# Binder changes at the surface of a DUF1285 protein

A lone tryptophan in a loop is the most distinctive residue of this site on a DUF1285 domain-containing protein from Gammaproteobacteria. No binder here was made or tested: structures and binding effects alike were computed.

Target sequence: MNEASDTGGSLEELLGQVPDRHHALSGKDGVLSVNGRHPAPLDQWQPDYCGDIDMAISSDGTWYHEGVMIKRPELWQLFAGILRREADDEYYLVTPVEKCRVDVALHPLIITDVQLHEAGENAQLLAVLNAGGAFPVGPDYPLKLEEKAGGAAYIDLPHGLSALCSRAAWYRLVDLASDDHSIISGGAKFFLG

Starting minibinder: DAERERLLEIMRQMMIKGEGPTEEVIQEVKDKMRAAGGKSLILDLFKALKDDDELFERFVASQ

Folding the sequences together gives this model.
Amino acid sequence: MNEASDTGGSLEELLGQVPDRHHALSGKDGVLSVNGRHPAPLDQWQPDYCGDIDMAISSDGTWYHEGVMIKRPELWQLFAGILRREADDEYYLVTPVEKCRVDVALHPLIITDVQLHEAGENAQLLAVLNAGGAFPVGPDYPLKLEEKAGGAAYIDLPHGLSALCSRAAWYRLVDLASDDHSIISGGAKFFLG
Amino acid sequence: DAERERLLEIMRQMMIKGEGPTEEVIQEVKDKMRAAGGKSLILDLFKALKDDDELFERFVASQ
């Protein structure tokens, strides 16, 4: 194994290895959709409110419409690309012409996997999202702990969103931690509790 | 039905290609929604894509 090549990889190269599942979250720090999907420019749009369309995201990240689970992941993933949390702490699906409210129980997105790349001080943890794509854990996307989810880690995301570790991703993250319950990523150290 | 295809493409430009429509296109969409008596373009799109797998596959296609 070529250790110099592994330590020299760019963040953009690592993020490009994550499967593109219509990833649409815009990250000023380089976490983007690849393969032809581009993030919607949500920050540019201040549309009129159209009401509540009876969509909800439960605490485990499952999307519902009128109380019925949206079974096709690609369908709700598509709409996750226009989701925004606004200053009133409510969540909206947003277009230039309208915005519609969505109920969110805890966090709107889920970290389904964590991938540790490199080792030691050069370690880079990627948080892989249920909506597609990944975000690099570090100073720009620090790990935080969610008291209402038993202390599981989450990250804040663009557009006021956030993603909470699934149970499996959380256990995997804990297994990666040092004896002092910390993990190093992106040149920063985070304590898992 | 040319009207429906137009609206679908506008939504596709926004959601797949990340392109914001011009003010002229925004006004066109608003006028079409008012004329059709529609409640929400977002909800209408969701229902159409949910109920028609072939339409959904065309909507998300990279072509």

Initially, the binder's first helix lay against the target's Trp45, Thr95 and Pro96. Its third helix placed Ile42 and Phe46 on a largely hydrophobic patch around target Phe79, and its fourth formed salt bridges with target Arg72. Each trial changed the reference, meaning the best design so far, and was compared with it.

## 1. L45F + F59H

Binding was evaluated for L45F + F59H, which was predicted to hurt it. Binder Leu45 had packed against target Phe79, but phenylalanine only grazed that ring and Leu78. The more polar His59 lost its predecessor's contact with target Leu78. Either loss of hydrophobic packing could have been responsible, and the starting design remained the reference.

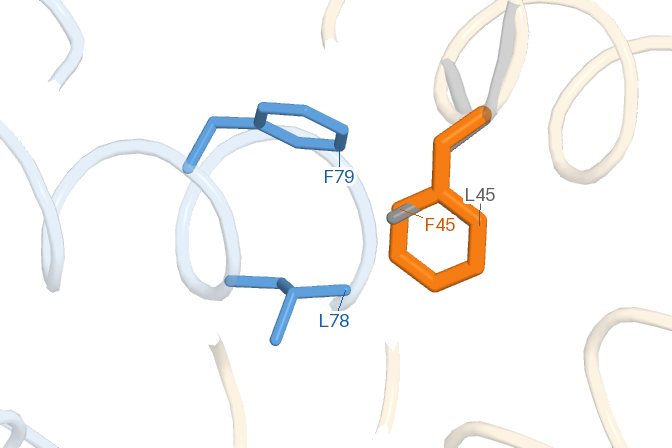
L45F near target Leu78 and Phe79, with the old side chain gray, the new one orange and target residues blue. Only one of the repeated predictions is pictured each time, with dashes for its possible hydrogen bonds; a bond that most other predictions lack is treated as absent in the text.

## 2. L41A + L45Y

With L41A + L45Y present, the binder's predicted hold loosened greatly. Binder Ala41 kept the backbone hydrogen bond to target Glu98. Tyr45, however, scarcely reached target Phe79, which also lost the binder's Met15 and Ile42. An aromatic ring at 45 may have fitted less well than leucine, though it was never tried alone. Both changes were dropped.

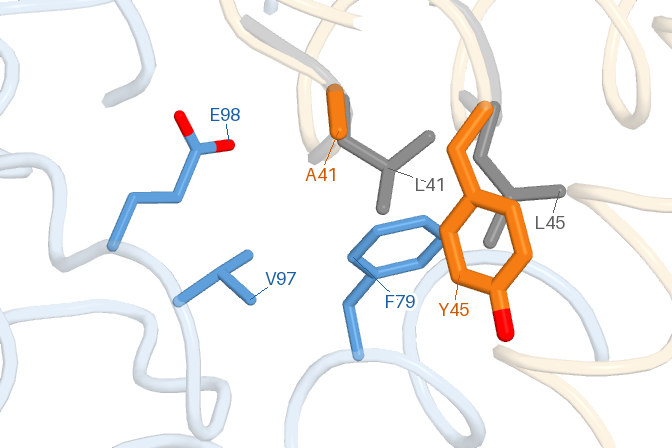
L41A and L45Y beside target Phe79, Val97 and Glu98.

## 3. I42Y + K47S + F56N

In the calculations, I42Y + K47S + F56N was predicted to weaken binding sharply. Binder Tyr42 reached more of the target than isoleucine had and hydrogen-bonded to the backbone of Leu93, Thr95 and Glu98. Ser47 lost a marginal contact with target His65, and Asn56 gave up most packing on target Arg72, Glu74 and Leu75. Tyrosine's extra contacts may have concealed the cost of crowding a polar group into a hydrophobic pocket. The reference stood.

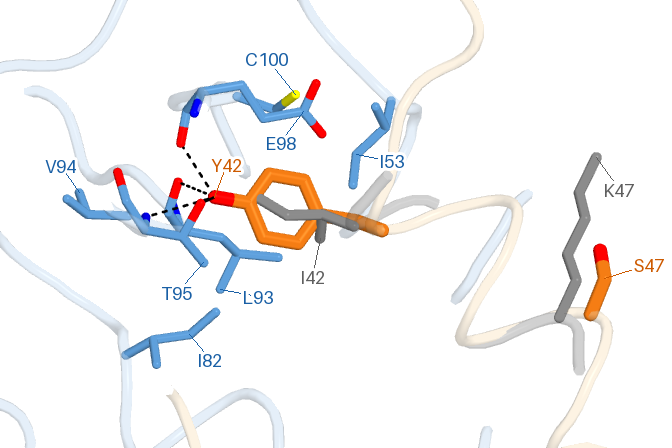
I42Y and K47S, with target Ile53, Ile82, Leu93, Thr95, Glu98 and Cys100.

## 4. S40H + F46L + K50E

Next came S40H + F46L + K50E, which worsened modelled binding. Binder His40 traded serine's hydrogen bond to target Glu98 for packing on Cys50, Ile53 and Cys100. The smaller Leu46 no longer reached target Ile70, while Glu50 exchanged packing on target Leu75 for a hydrogen bond to His65. The new contacts apparently did not repay the old, and nothing was kept.

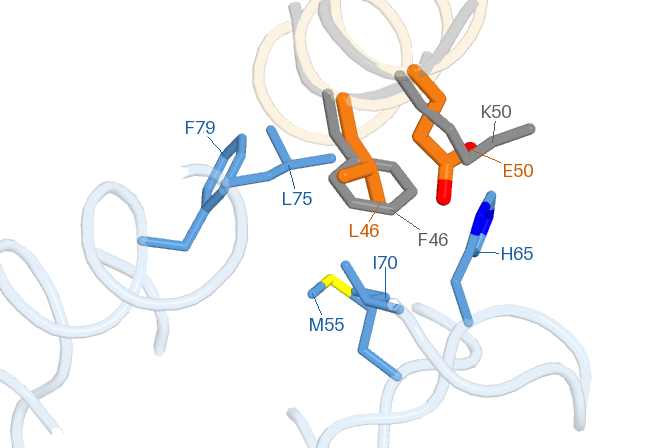
F46L and K50E among target Met55, His65, Ile70, Leu75 and Phe79.

## 5. G18Y + F56L

Given G18Y + F56L, predicted binding rose. Binder Gly18 had only skimmed the target loop from His38 to Pro41. Tyrosine packed against target Pro41, Leu42, Trp45 and Gly81 and hydrogen-bonded to the Gly81 backbone. Leu56 kept phenylalanine's partners, so the newly covered surface was the likelier source of the gain. This design became the reference.

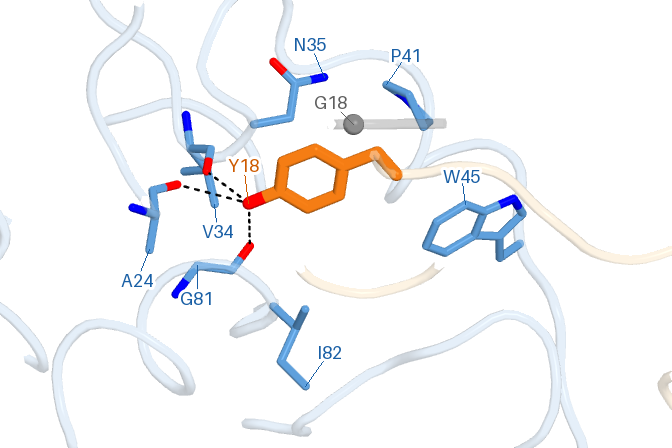
G18Y near target Pro41, Trp45, Gly81 and Ile82.

## 6. K32A + K39P + D53E

When evaluated, K32A + K39P + D53E hurt predicted binding. Binder position 32 had no lasting target contact either way. Pro39 could not replace lysine's hydrogen bond to the target's Asp52 backbone, and the longer Glu53 touched target Arg72 without retaining the salt bridge. Binder Tyr18 also slipped off target Leu42 and Trp45. All three changes were discarded.

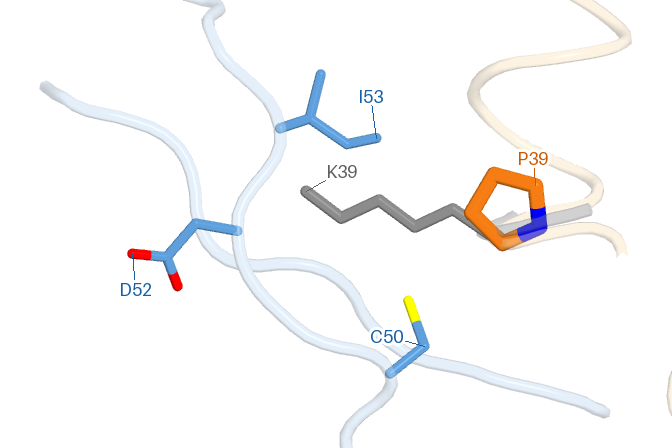
K39P beside target Cys50, Asp52 and Ile53.

## 7. M14L + Y18H + E57R

With M14L + Y18H + E57R in place, the expected hold loosened. Binder Leu14 kept target Pro96 but lost Thr95 and Val97. His18 touched only target Ala40 and Pro41, giving up Trp45 and the Gly81 hydrogen bond. Arg57 lost a faint contact with the like-charged target Arg72. Shorter reach at 14 and 18 was a plausible cause. The reference stayed.

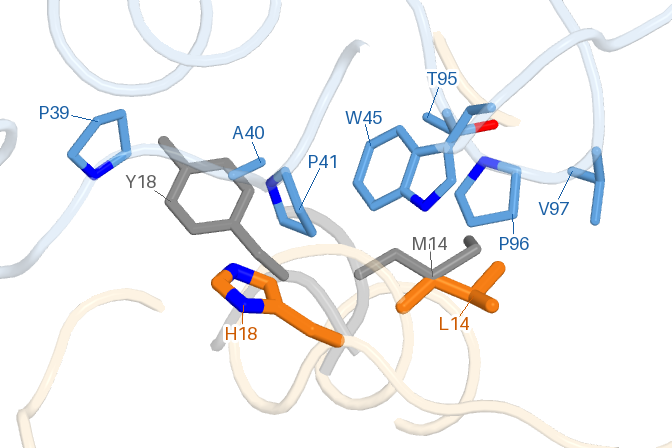
Y18H and M14L, with target Ala40, Pro41, Trp45, Thr95, Pro96 and Val97.

## 8. L7K + E19Q + K50H

In the models, L7K + E19Q + K50H was predicted to strengthen binding. Binder Lys7 and Gln19 made contacts where their predecessors had none, packing on target Val97 and forming a backbone hydrogen bond with Arg37, respectively. His50 settled against target Leu75, which lysine had only brushed.

The pose also shifted, bringing binder Ile10 onto target Pro96 and Val97 and taking binder Met15 off Leu78 and Phe79. No single change could be credited, and all three entered the reference.

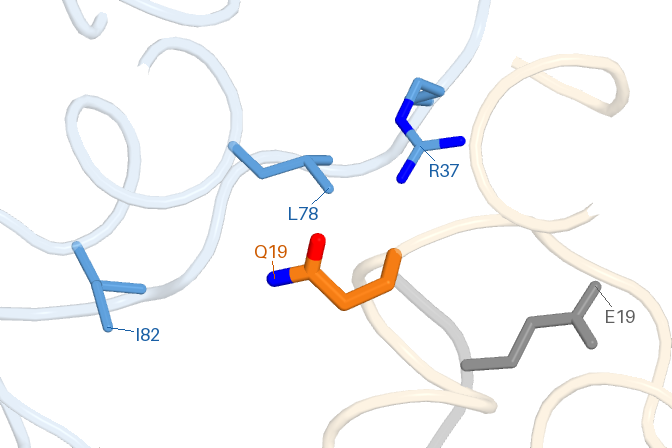
E19Q near target Arg37, Leu78 and Ile82, with the old binder laid onto the new pose.

## 9. I26A

The single change I26A improved modelled binding. Binder Ile26, in the second helix, had by then lost its initial contact with the target, and alanine made none. Binder Leu41 gained packing on target Glu98, but the contacts did not really explain the improvement. Ala26 was carried forward.

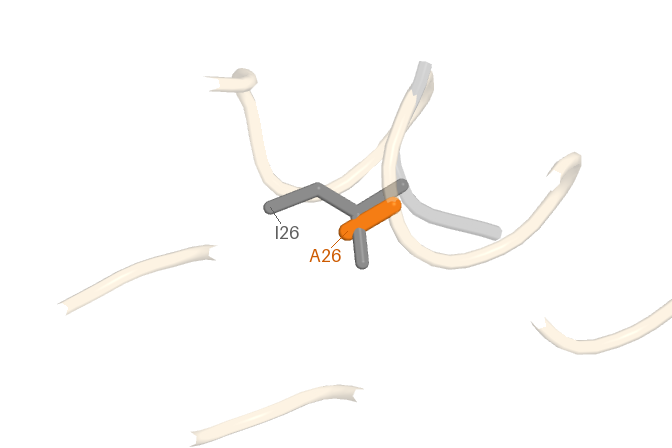
I26A, with no target residue close enough to be drawn.

## 10. I42N + F46L

Given I42N + F46L, predicted binding dropped steeply, and the binder could not be placed reliably. Its Ile42 had packed among target Phe79, Leu93, Thr95 and Cys100, and its Phe46 among Met55, His65, Ile70, Leu75 and Phe79. Making one polar and the other smaller probably undermined the hydrophobic core of the interface. Neither change was kept.

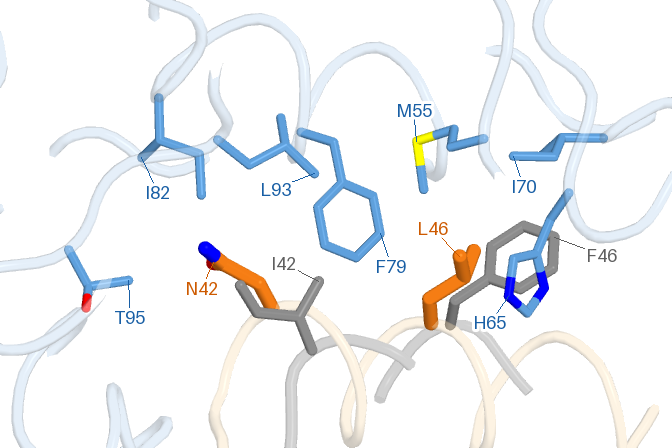
F46L and I42N, with target Met55, His65, Ile70, Phe79, Leu93 and Thr95.

## 11. R12K + P21F + L56F

On evaluation, R12K + P21F + L56F neither helped nor hurt predicted binding. Binder position 12 remained out of contact. Phe21 gained packing on target Leu78 as binder Val60 lost it, perhaps an even trade. Phe56 touched the same target residues as leucine, supporting tyrosine as the source of the gain in trial 5. The reference stood.

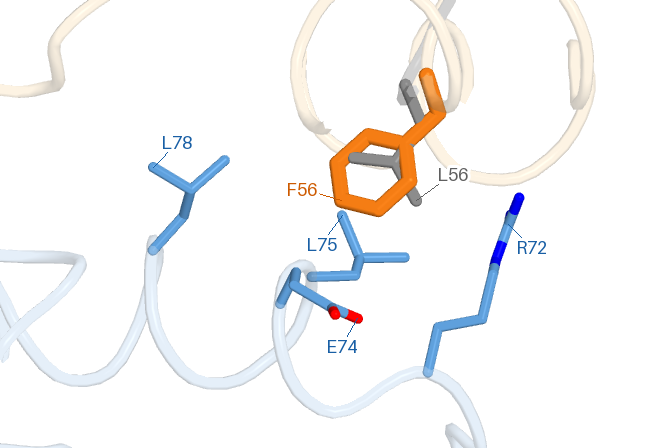
L56F against target Arg72, Glu74, Leu75 and Leu78.

## 12. L49Y

With L49Y present, the predicted hold stayed about the same. The larger binder side chain kept target Leu75 and added Leu78. Losses elsewhere, including binder Asp53's salt bridge to target Arg72, may have offset that gain. Leu49 was retained.

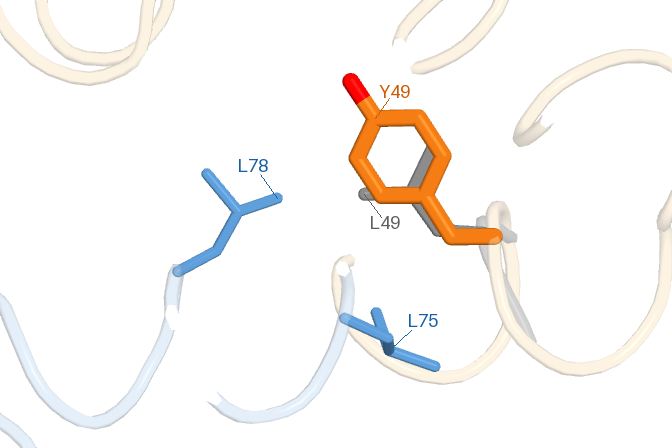
L49Y beside target Leu75 and Leu78.

## 13. P21L + L56Q

In the calculations, P21L + L56Q was predicted to leave binding essentially unchanged. Binder Leu21 came just within reach of target Leu78, while polar Gln56 lost most of leucine's packing. Binder Phe59 picked up target Glu74 and Leu75, possibly compensating. This tolerance made Asn56 a less likely explanation for trial 3. Neither change was adopted.

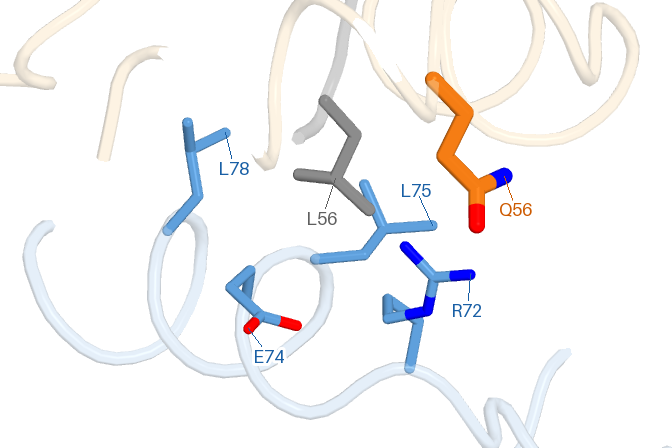
L56Q near target Arg72, Glu74, Leu75 and Leu78.

## 14. K17R

Then came K17R, which left modelled binding much as it was. Binder Lys17 had grazed target Arg37 and His38. Arginine instead formed a salt bridge with target Glu12, packed on Leu15 and hydrogen-bonded to the Gly16 backbone. These contacts outside the main site brought no evident benefit, so lysine stayed.

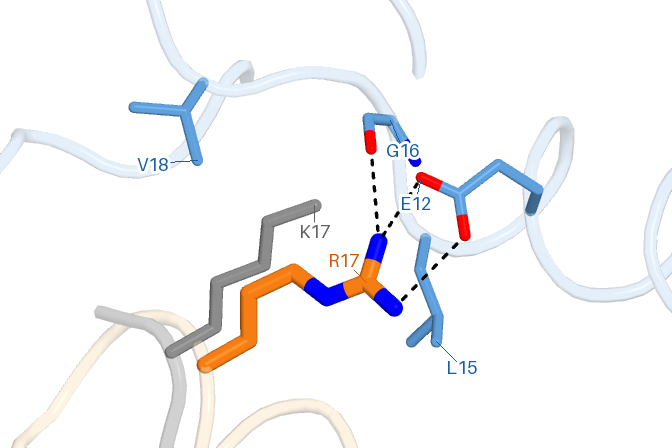
K17R with target Glu12, Leu15 and Gly16.

## 15. L41K + E57L

Given L41K + E57L, predicted binding stayed level. Binder Lys41 lost leucine's packing on target Glu98 but kept the backbone hydrogen bond. Leu57 gave up the salt bridge to target Arg72, which therefore seemed dispensable here. The reference was unchanged.

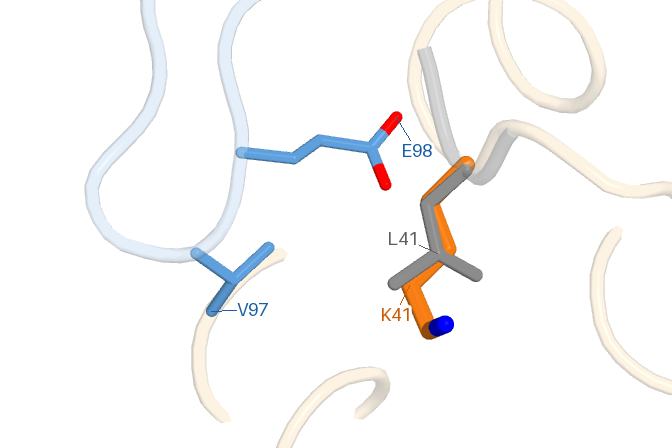
L41K beside target Val97 and Glu98.

## 16. K17M + Y18V + L43R

Binding was evaluated for K17M + Y18V + L43R, which was predicted to hurt it badly. Binder Met17 gained packing on target Ile82, but the short Val18 lost tyrosine's contacts with target Pro39, Ala40, Pro41 and Trp45. Arg43 left target His65 for Ile53 and the backbone of Cys50 and Asp52. Losing tyrosine fitted the earlier results, though burying arginine's charge could also have been costly. All three were dropped.

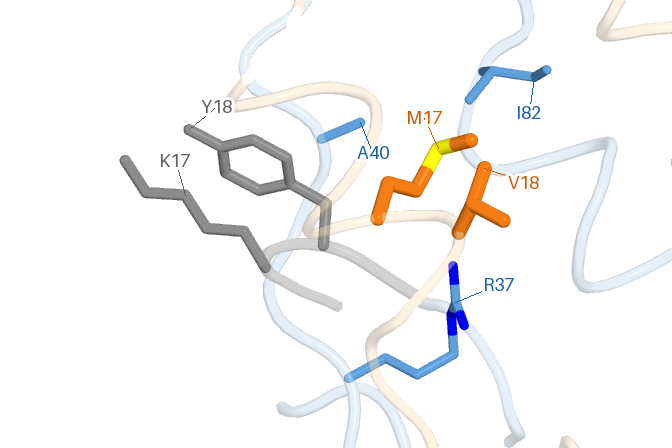
Y18V and K17M near target Arg37, Ala40 and Ile82, with the old binder laid onto the new pose.

## 17. L41Y

With L41Y in place, the expected hold was about as firm as before. Binder Tyr41 added packing on target Val97 and preserved both kinds of contact with Glu98. Every residue tried here kept the backbone hydrogen bond, suggesting that the side chain mattered little. Leucine was retained.

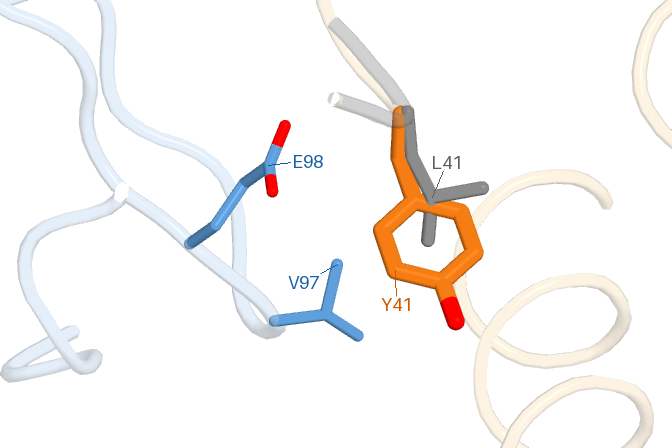
L41Y against target Val97 and Glu98.

## The resulting design

The best design came from trial 9 and carried L7K + G18Y + E19Q + I26A + K50H + F56L. Its predicted binding was far better than the start's, and its interface was modelled with confidence.

Final sequence: DAERERKLEIMRQMMIKYQGPTEEVAQEVKDKMRAAGGKSLILDLFKALHDDDELLERFVASQ

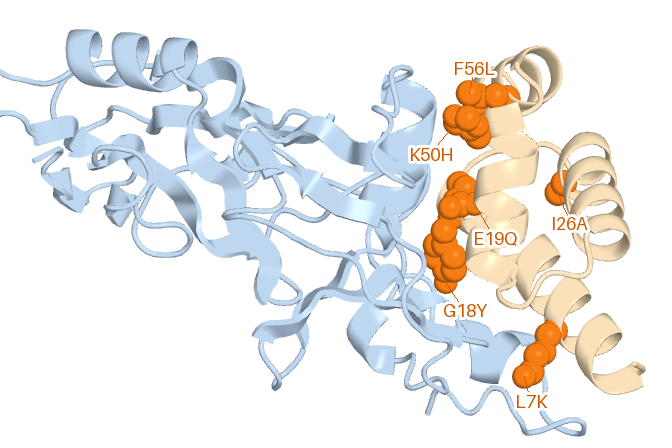
The final complex, target pale blue and binder pale orange, with side chains that differ from the start as orange spheres.

## What the target wanted

The predictions favored a hydrophobic core on the binder's third helix: isoleucine at 42 against target Phe79, Leu93 and Cys100, phenylalanine at 46 between Met55, Ile70 and Leu75, and leucines at 43 and 45. Binder positions 40 to 42 supplied hydrogen bonds to target Glu98. On the first helix, the models favored a large aromatic at 18, specifically tyrosine, against the target's Trp45 loop, with binder Lys7, Ile10, Met11 and Met14 covering target Thr95 to Val97. Alanine was preferred at binder position 26, for unclear reasons.

Binder positions 21, 41, 49, 56 and 57 tolerated varied side chains, and extra contacts alone did not ensure a predicted gain. The changes to avoid were tyrosine or asparagine at 42, aromatics at 45, arginine at 43, and smaller residues at 18 or 46. Each was tried only alongside other changes, so these cautions remained inferences.